# A helical minibinder against a Bacteroidota transcriptional regulator

The target, the C-terminal domain protein of a Bacteroidota transcriptional regulator: MSHTGIEQELSHREAEILKRLCENRNQVVNTQNILLDLWGDDSFFNSRSLHVFITKLRHKLSKDERIRIVNVRGIGYKLIIN

The starting binder, an 82-residue miniprotein: MPESKKEKKVFRLARQLKSILKAALSGKIDKKEAISIVFSRLKEIEKLIKNDPELQEKVFSMIDAVAYLLINLIEQAEEEEQ

Co-folded model of the target and the binder:
Amino acid sequence: MSHTGIEQELSHREAEILKRLCENRNQVVNTQNILLDLWGDDSFFNSRSLHVFITKLRHKLSKDERIRIVNVRGIGYKLIIN
Amino acid sequence: MPESKKEKKVFRLARQLKSILKAALSGKIDKKEAISIVFSRLKEIEKLIKNDPELQEKVFSMIDAVAYLLINLIEQAEEEEQ
């Protein structure tokens, strides 16, 4: 179905996060917005859970060196495709 | 209220949670019970660090490790129910 083989190996939460970053590529997606949308609150632990999911995504996407997820400290995350 | 005692307590709690999660992942203790205990203790940790941004930054890596293990355990428990 999907042409992106990466999505076949992603957990549901990883896929939801990646989708939001891709839809806004090259723009910062605010951490609070991701947390409220996917977790329902922006607690300290949920923010660390998001960080863990971003780390998992970076690892799974590392085969394609053109894709980078950067942390804009204090604001959120940005997906860059070169 | 000594900050060194609070910091030591937070790190000790986090280490205990990692141990519980590893035991549950290896099948030595019940997964659903471990998940419940970990969420309850994470709320305790969050209260201890809520107004202490310096301590929050110091514990990021420990909390990330807990989050990583917990995410994996939840995924395993859900797969076993399917």
């Amino acid at each position: 179905m999907s042409h992106t083989g990466i999505e076949q190996e992603l957990s549901h939460r990883e896929a939801e996060i990646l989708k939001r970053l891709c839809e806004n590529r090259n723009q910062v997606v605010n951490t609070q917005n991701i947390l409220l949308d996917l977790w329902g609150d922006d607690s300290f632990f949920n923010s660390r859970s998001l960080h863990v999911f971003i780390t998992k995504l970076r690892h799974k996407l590392s085969k394609d060196e053109r894709i980078r997820i950067v942390n804009v400290r204090g604001i959120g995350y940005k997906l860059i495709i070169n | 209220m000594p900050e060194s005692k609070k910091e030591k307590k937070v790190f000790r709690l986090a280490r205990q949670l990692k141990s519980i999660l590893k035991a549950a992942l290896s099948g030595k203790i019940d997964k659903k019970e471990a998940i419940s205990i970990v969420f309850s203790r994470l709320k305790e940790i969050e209260k201890l660090i809520k107004n202490d941004p310096e301590l929050q930054e110091k514990v990021f890596s420990m909390i990330d490790a807990v989050a990583y293990l917990l995410i994996n355990l939840i995924e395993q428990a859900e797969e076993e129910e399917q």

The site is a helical stretch of the target, with Phe44 and Phe45 at one end, Arg48 in the middle, and Val52, Phe53 and Lys56 beyond. The binder gathers side chains from helices 2 and 3 around the first two rings. Farther along helix 3, its Asp64 forms a salt bridge with target Arg48, its Tyr68 and Ile71 cover Val52, and its Asn72 hydrogen-bonds to Lys56.

All structures and binding effects here are computed, and none has been measured. Mutations are always in the binder, and each variant is compared with the template, the best design up to that point.

## The target's aromatic rings

The first variant pairs Phe39Trp with Ile71Phe and comes out behind in the prediction. On helix 2, Trp39 rests against target Phe45, which the phenylalanine only grazed. On helix 3, Ile71 lay on target Val52 and Phe53; the new ring keeps Phe53 but trades Val52 for Phe45 and Ser49. Both larger side chains find partners, so the contacts do not explain the loss.

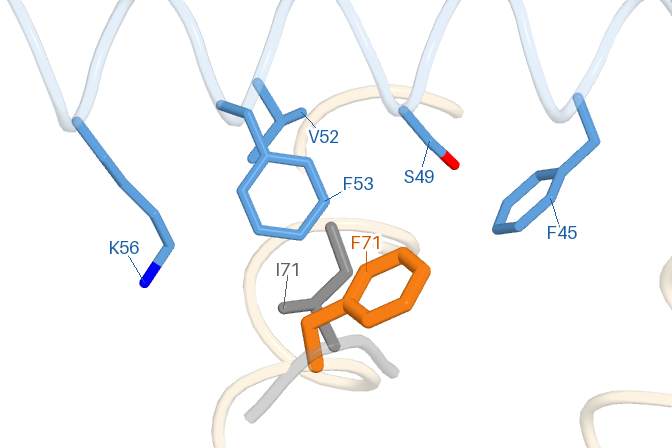
Ile71Phe beside target Phe45, Ser49, Val52, Phe53 and Lys56, with the old side chain gray, the new one orange and target residues blue. The close-ups each come from a single predicted structure, whose polar contacts are dashed; some don't hold up in repeat predictions, and the text doesn't count them.

Leu42Trp with Val59Tyr is predicted to diminish binding severely. Binder Leu42, in helix 2, sat against target Phe45, while Val59, in helix 3, just reached Phe44. The variant cannot be placed reliably on the target. Perhaps there is too little room for one or both of these bulky rings.

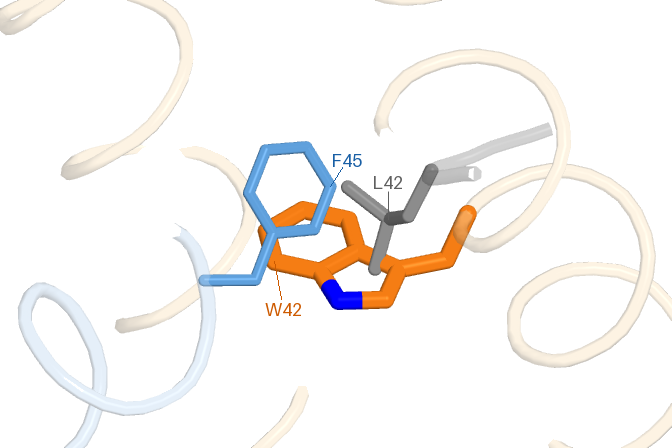
Leu42Trp next to target Phe45.

Combining Val59Ile, Ala67Leu and Ile71Phe is expected to enhance affinity. Binder Ile59 still only brushes target Phe44, but position 67 shifts from Phe45 to Arg48, whose long aliphatic stem suits a leucine. Phe71 now spreads over target Ser49, Val52, Phe53 and Lys56. Binder Ile45 and Glu46 pick up target Phe45 as Leu70 leaves it, and Glu75 forms a salt bridge with target Lys56.

Ile71Phe has now appeared in both a loss and a gain, so either Trp39 was the earlier problem or the ring depends on its neighbors. All three mutations enter the template.

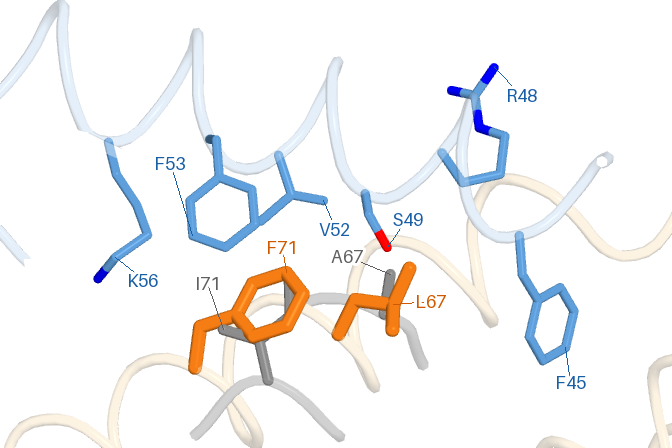
Ile71Phe and Ala67Leu among target Phe45, Arg48, Ser49, Val52, Phe53 and Lys56.

Ala14Gly and Phe60Val together give a predicted gain, and both are kept. Position 14, in helix 1, has no lasting contact with the target either way. On helix 3, Val60 meets target Phe44 and Arg48 just as the phenylalanine did, and neighboring Ile59 now settles against Phe44. A smaller side chain may let the helix sit closer, although an indirect effect of the glycine cannot be excluded.

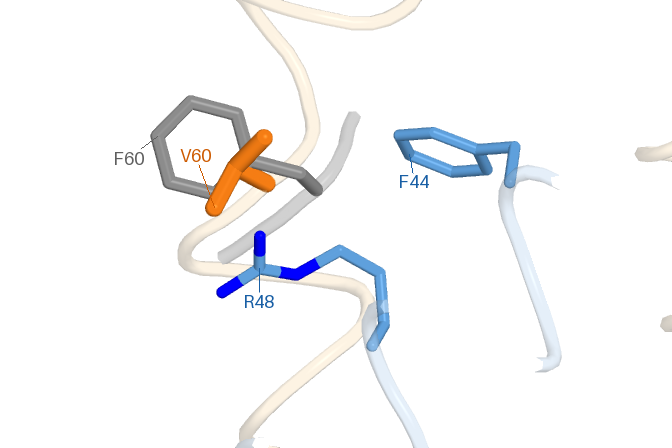
Phe60Val with target Phe44 and Arg48.

## Around target Arg48 and Lys56

Gln56Val with Asp64Lys is predicted to destabilize the complex greatly, and no dependable binding mode emerges. Binder Gln56 lay against target Phe44, while Asp64 paired with Arg48 and touched Val52. A lysine at 64 would replace that attraction with two positive charges side by side. This is the likelier cause, though shortening residue 56 may contribute.

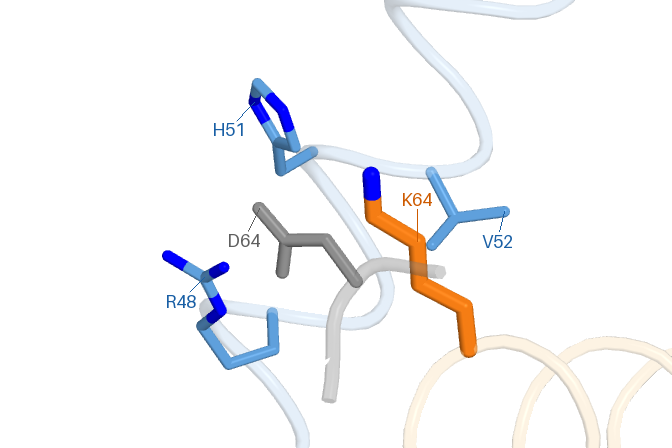
Asp64Lys near target Arg48, His51 and Val52.

For Glu46Ser plus Leu67Lys, the result is a large predicted loss. In the template, helix 2's Glu46 leans on target Phe45 and Leu67 on target Arg48; the variant's position is too uncertain to read new contacts. Serine has less reach than glutamate, and lysine would put a positive charge where a hydrophobic side chain met the arginine. Either could be costly.

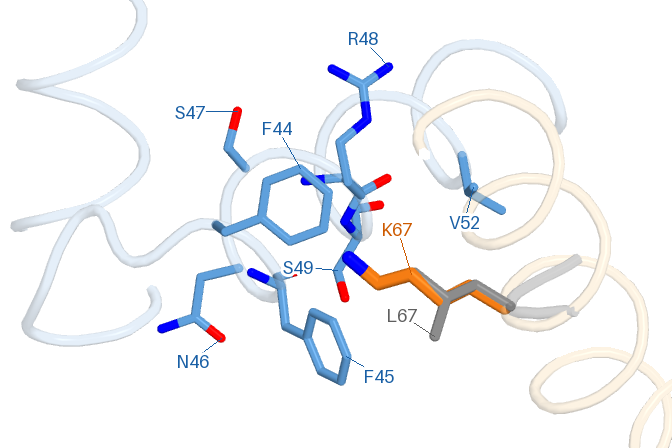
Leu67Lys, laid onto the earlier design's pose, with target residues Phe44 through Ser49 and Val52.

Asn72Thr with Glu79Lys is predicted to boost binding, making this variant the new template. The hydroxyl of binder Thr72 can do the asparagine's job, and the hydrogen bond to target Lys56 survives. Position 79, near the end of helix 3, makes no steady target contact before or after, and binder Glu75 loses its salt bridge to Lys56. These contacts leave the gain unexplained.

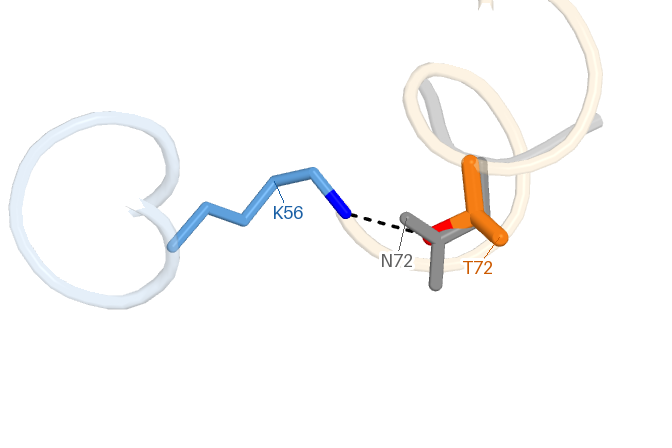
Asn72Thr beside target Lys56.

Asp64Thr and Phe71Val, made together, fall far behind in the prediction. Binder Thr64 still hydrogen-bonds to target Arg48, but the charge pairing and the contact with Val52 are gone. Val71 keeps target Val52, Phe53 and Lys56 but falls short of Ser49. Binder Leu67, which also reaches Val52 in the current template, loses it. The cost probably reflects some mix of weaker electrostatics and thinner hydrophobic cover.

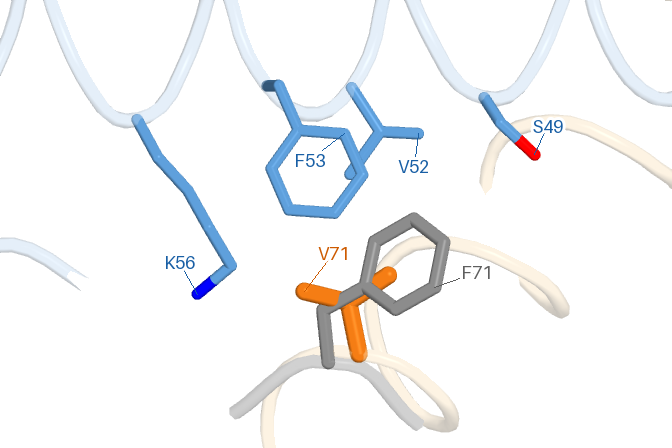
Phe71Val against target Ser49, Val52, Phe53 and Lys56.

## Across the binder's three helices

Ile37Leu with Arg41Lys leaves predicted binding essentially unchanged. Neither of these helix 2 positions engages the target steadily, before or after. Both swaps also preserve the chemistry, one hydrophobic and the other basic, so the template stays.

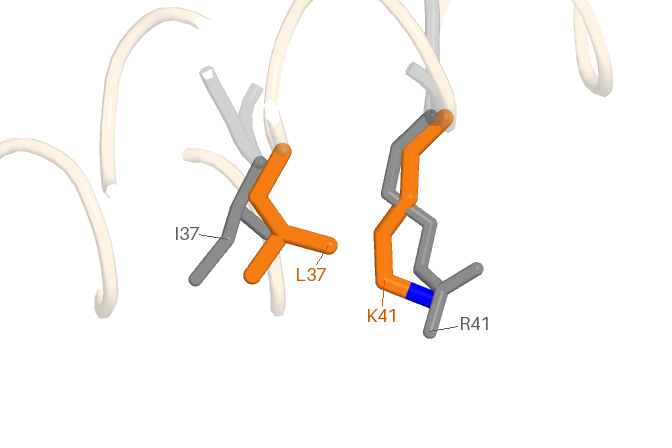
Ile37Leu and Arg41Lys, with no target residue close enough to draw.

The variant carrying Ile49Val and Ala77Val comes out level in the prediction. Binder Ile49, in helix 2, rested on target Phe44, whereas the shorter valine only skims Phe44 and Phe45. Position 77, in helix 3, remains out of contact. Close packing at 49 seems dispensable, but the template keeps its isoleucine.

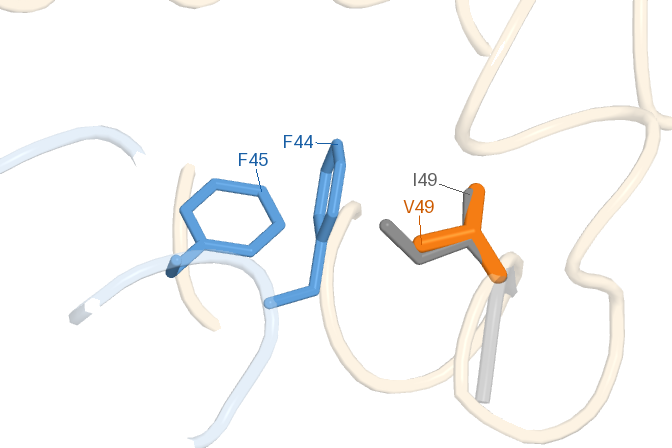
Ile49Val near target Phe44 and Phe45.

Leu25Phe plus Ser61Pro is expected to have little effect on affinity and is not adopted. Neither position, in helices 1 and 3 respectively, has a persistent target partner in either form. Proline usually strains a helix, so this tie says little about how well the binder would fold.

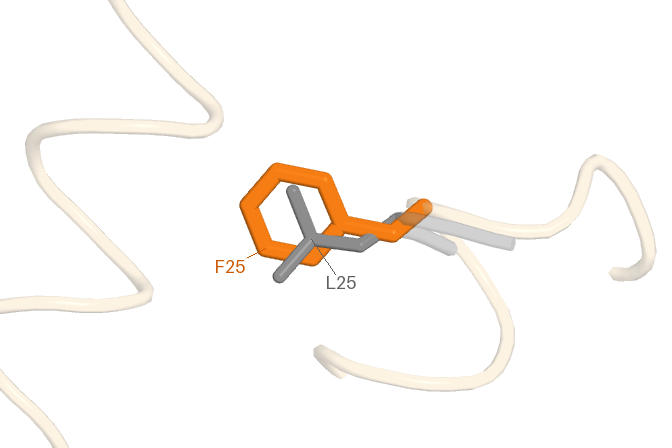
Leu25Phe, with no target residue near enough to show.

The triple mutation Glu46Met, Ile63Lys and Tyr68His is expected to reduce affinity sharply, and it yields no trustworthy bound structure. Binder Glu46 was by now only brushing target Ser43 and Phe45. The helix 3 residues were more involved, with Ile63 on target Phe44 and Arg48, and Tyr68 across Val52, Thr55 and Lys56. Lysine at 63 would bring charge to a hydrophobic contact beside the arginine, and histidine at 68 offers a smaller, more polar ring. Both are plausible causes, but neither is tested alone.

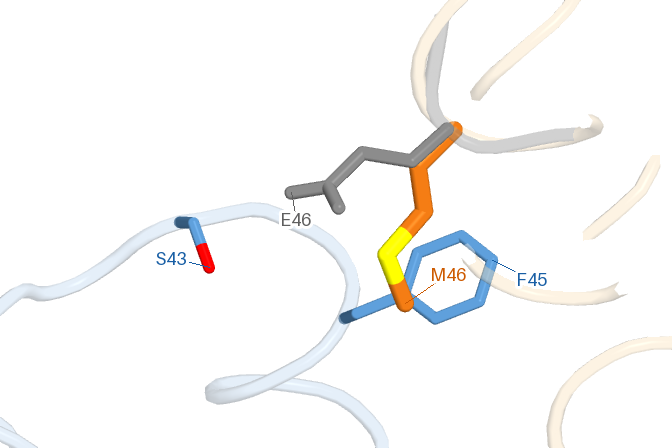
Glu46Met, laid onto the earlier design's pose, beside target Ser43 and Phe45.

Gln76Lys with Ala77Val produces neither a predicted gain nor a loss, and the template stands. Both lie late in helix 3, where neither the old nor the new side chains hold on to the target. The added charge and bulk apparently have no partner to act on.

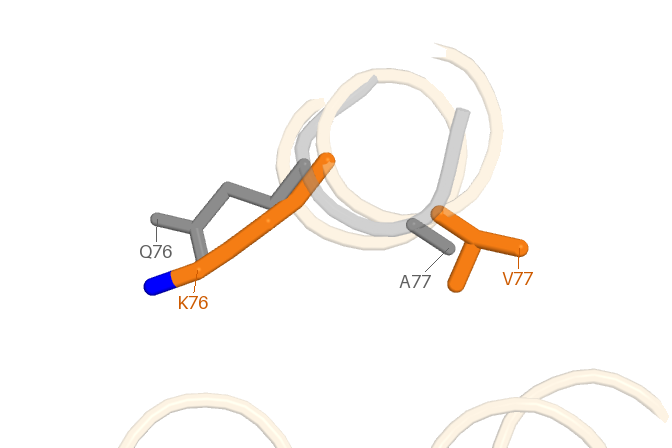
Gln76Lys and Ala77Val, with no target residue within drawing range.

## Position 49 and the face of helix 3

Introducing Ile49His and Phe71His is predicted to diminish binding. Binder His49 keeps target Phe44 and adds Phe45. His71 hydrogen-bonds to target Ser49 and stays on Phe53, but gives up Val52 and Lys56. Binder Asp64 and Leu67 also lose target Val52, and Ile59 loses Phe44. The new hydrogen bond seems a poor exchange for so much packing, though either histidine could be responsible.

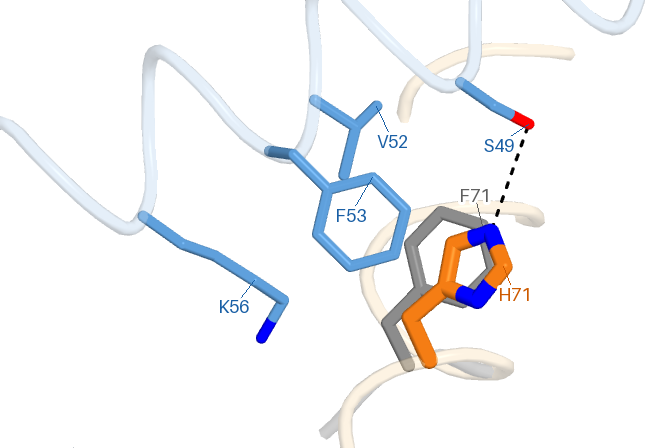
Phe71His with target Ser49, Val52, Phe53 and Lys56.

Glu7Gln with Ile49Val ties with the template in the prediction and is set aside. Position 7, in helix 1, has no steady target contact with or without its charge. Binder Val49 lets go of target Phe44 and makes only glancing contact with Phe45. This second tie supports the idea that position 49 tolerates a shorter side chain.

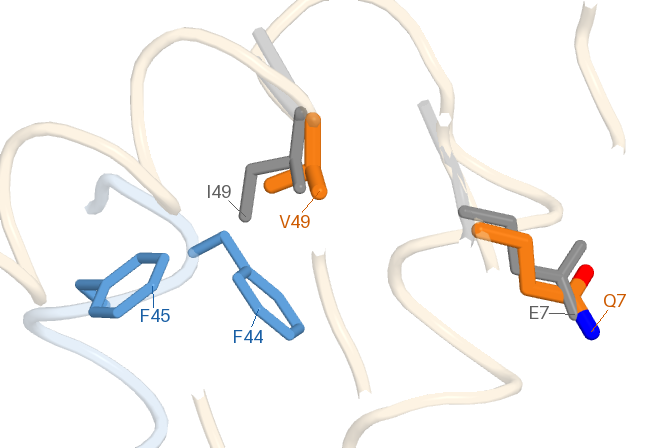
Ile49Val and Glu7Gln, shown with target Phe44 and Phe45.

Leu67Tyr with Phe71Asn is predicted to destabilize the complex substantially. Binder Tyr67 retains the leucine's partners, target Arg48 and Val52, and extends to Ser49. Asn71, however, loses Ser49 and merely grazes Val52, Phe53 and Lys56, while binder Asp64 slips off Val52. A small polar amide is probably poor cover for this hydrophobic patch, and the tyrosine may be a burden of its own.

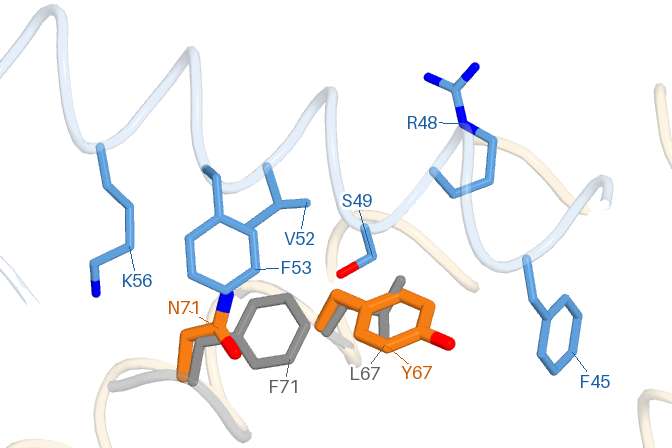
Leu67Tyr and Phe71Asn among target Phe45, Arg48, Ser49, Val52, Phe53 and Lys56.

Ile63Gln together with Glu75Tyr gives a predicted loss. Binder Gln63 still meets target Phe44 and Arg48, but with a polar amide in place of hydrocarbon. In the template, Glu75 forms a salt bridge with target Lys60 while sitting near the like charge of Glu14. Tyr75 gives up both, hydrogen-bonding to the backbone of target Glu9 and lying against Glu9 and Ser11. The lost ion pair, the polarity at 63, or both may outweigh these new contacts.

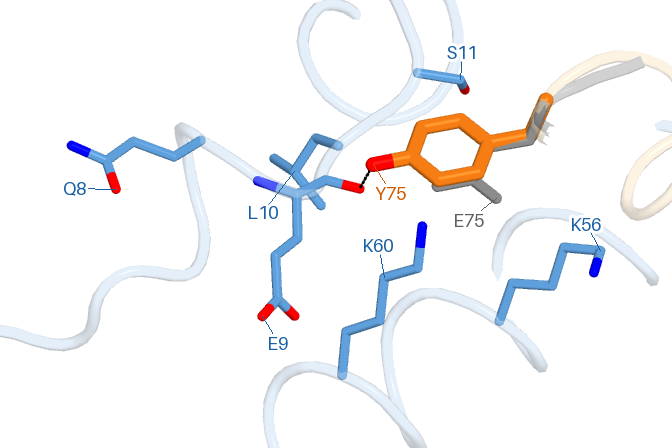
Glu75Tyr with target Gln8, Glu9, Leu10, Ser11, Lys56 and Lys60.

## What the target wants from a binder

The best design carries Ala14Gly, Val59Ile, Phe60Val, Ala67Leu, Ile71Phe, Asn72Thr and Glu79Lys. It comes out far ahead of the start in the prediction, with a confidently modelled interface.

Its sequence is: MPESKKEKKVFRLGRQLKSILKAALSGKIDKKEAISIVFSRLKEIEKLIKNDPELQEKIVSMIDAVLYLLFTLIEQAEKEEQ

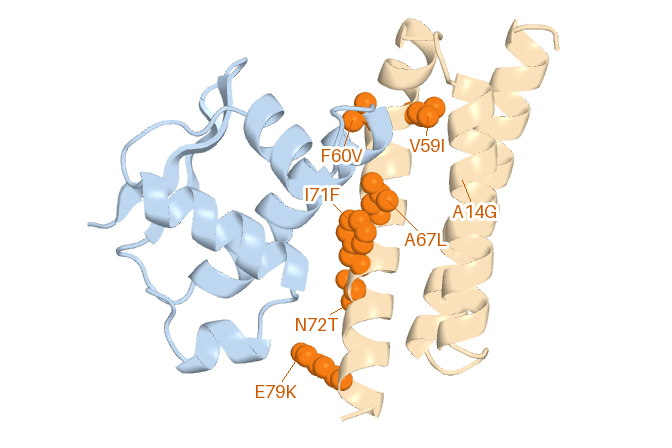
The final complex, with the target pale blue, the binder pale orange and side chains that differ from the start as orange spheres.

The predictions favor mainly aliphatic side chains of moderate size around the target's paired rings: binder Leu42 and Ile45 on Phe45, and Ile49, Ile59, Val60 and Ile63 on Phe44, joined by Gln56. Valine also serves at 49. At target Arg48 they favor an acid, binder Asp64, flanked by hydrophobic residues at 60, 63 and 67.

Over target Val52, Phe53 and Lys56, the preference is for broad aromatic cover from binder Tyr68 and Phe71, supported by Leu67. At the edge, binder Thr72 hydrogen-bonds to target Lys56 and Glu75 pairs with Lys60.

Since every variant changes several residues, the cautions are inferences. The predictions argue against lysine at binder positions 63, 64 or 67 beside the target's arginine, against losing the acid at 64, and against bulkier rings at 39, 42 or 59 next to target Phe44 and Phe45. Above all, they favor keeping a large hydrophobic ring at binder position 71, where every variant that replaces phenylalanine with something smaller or more polar falls behind.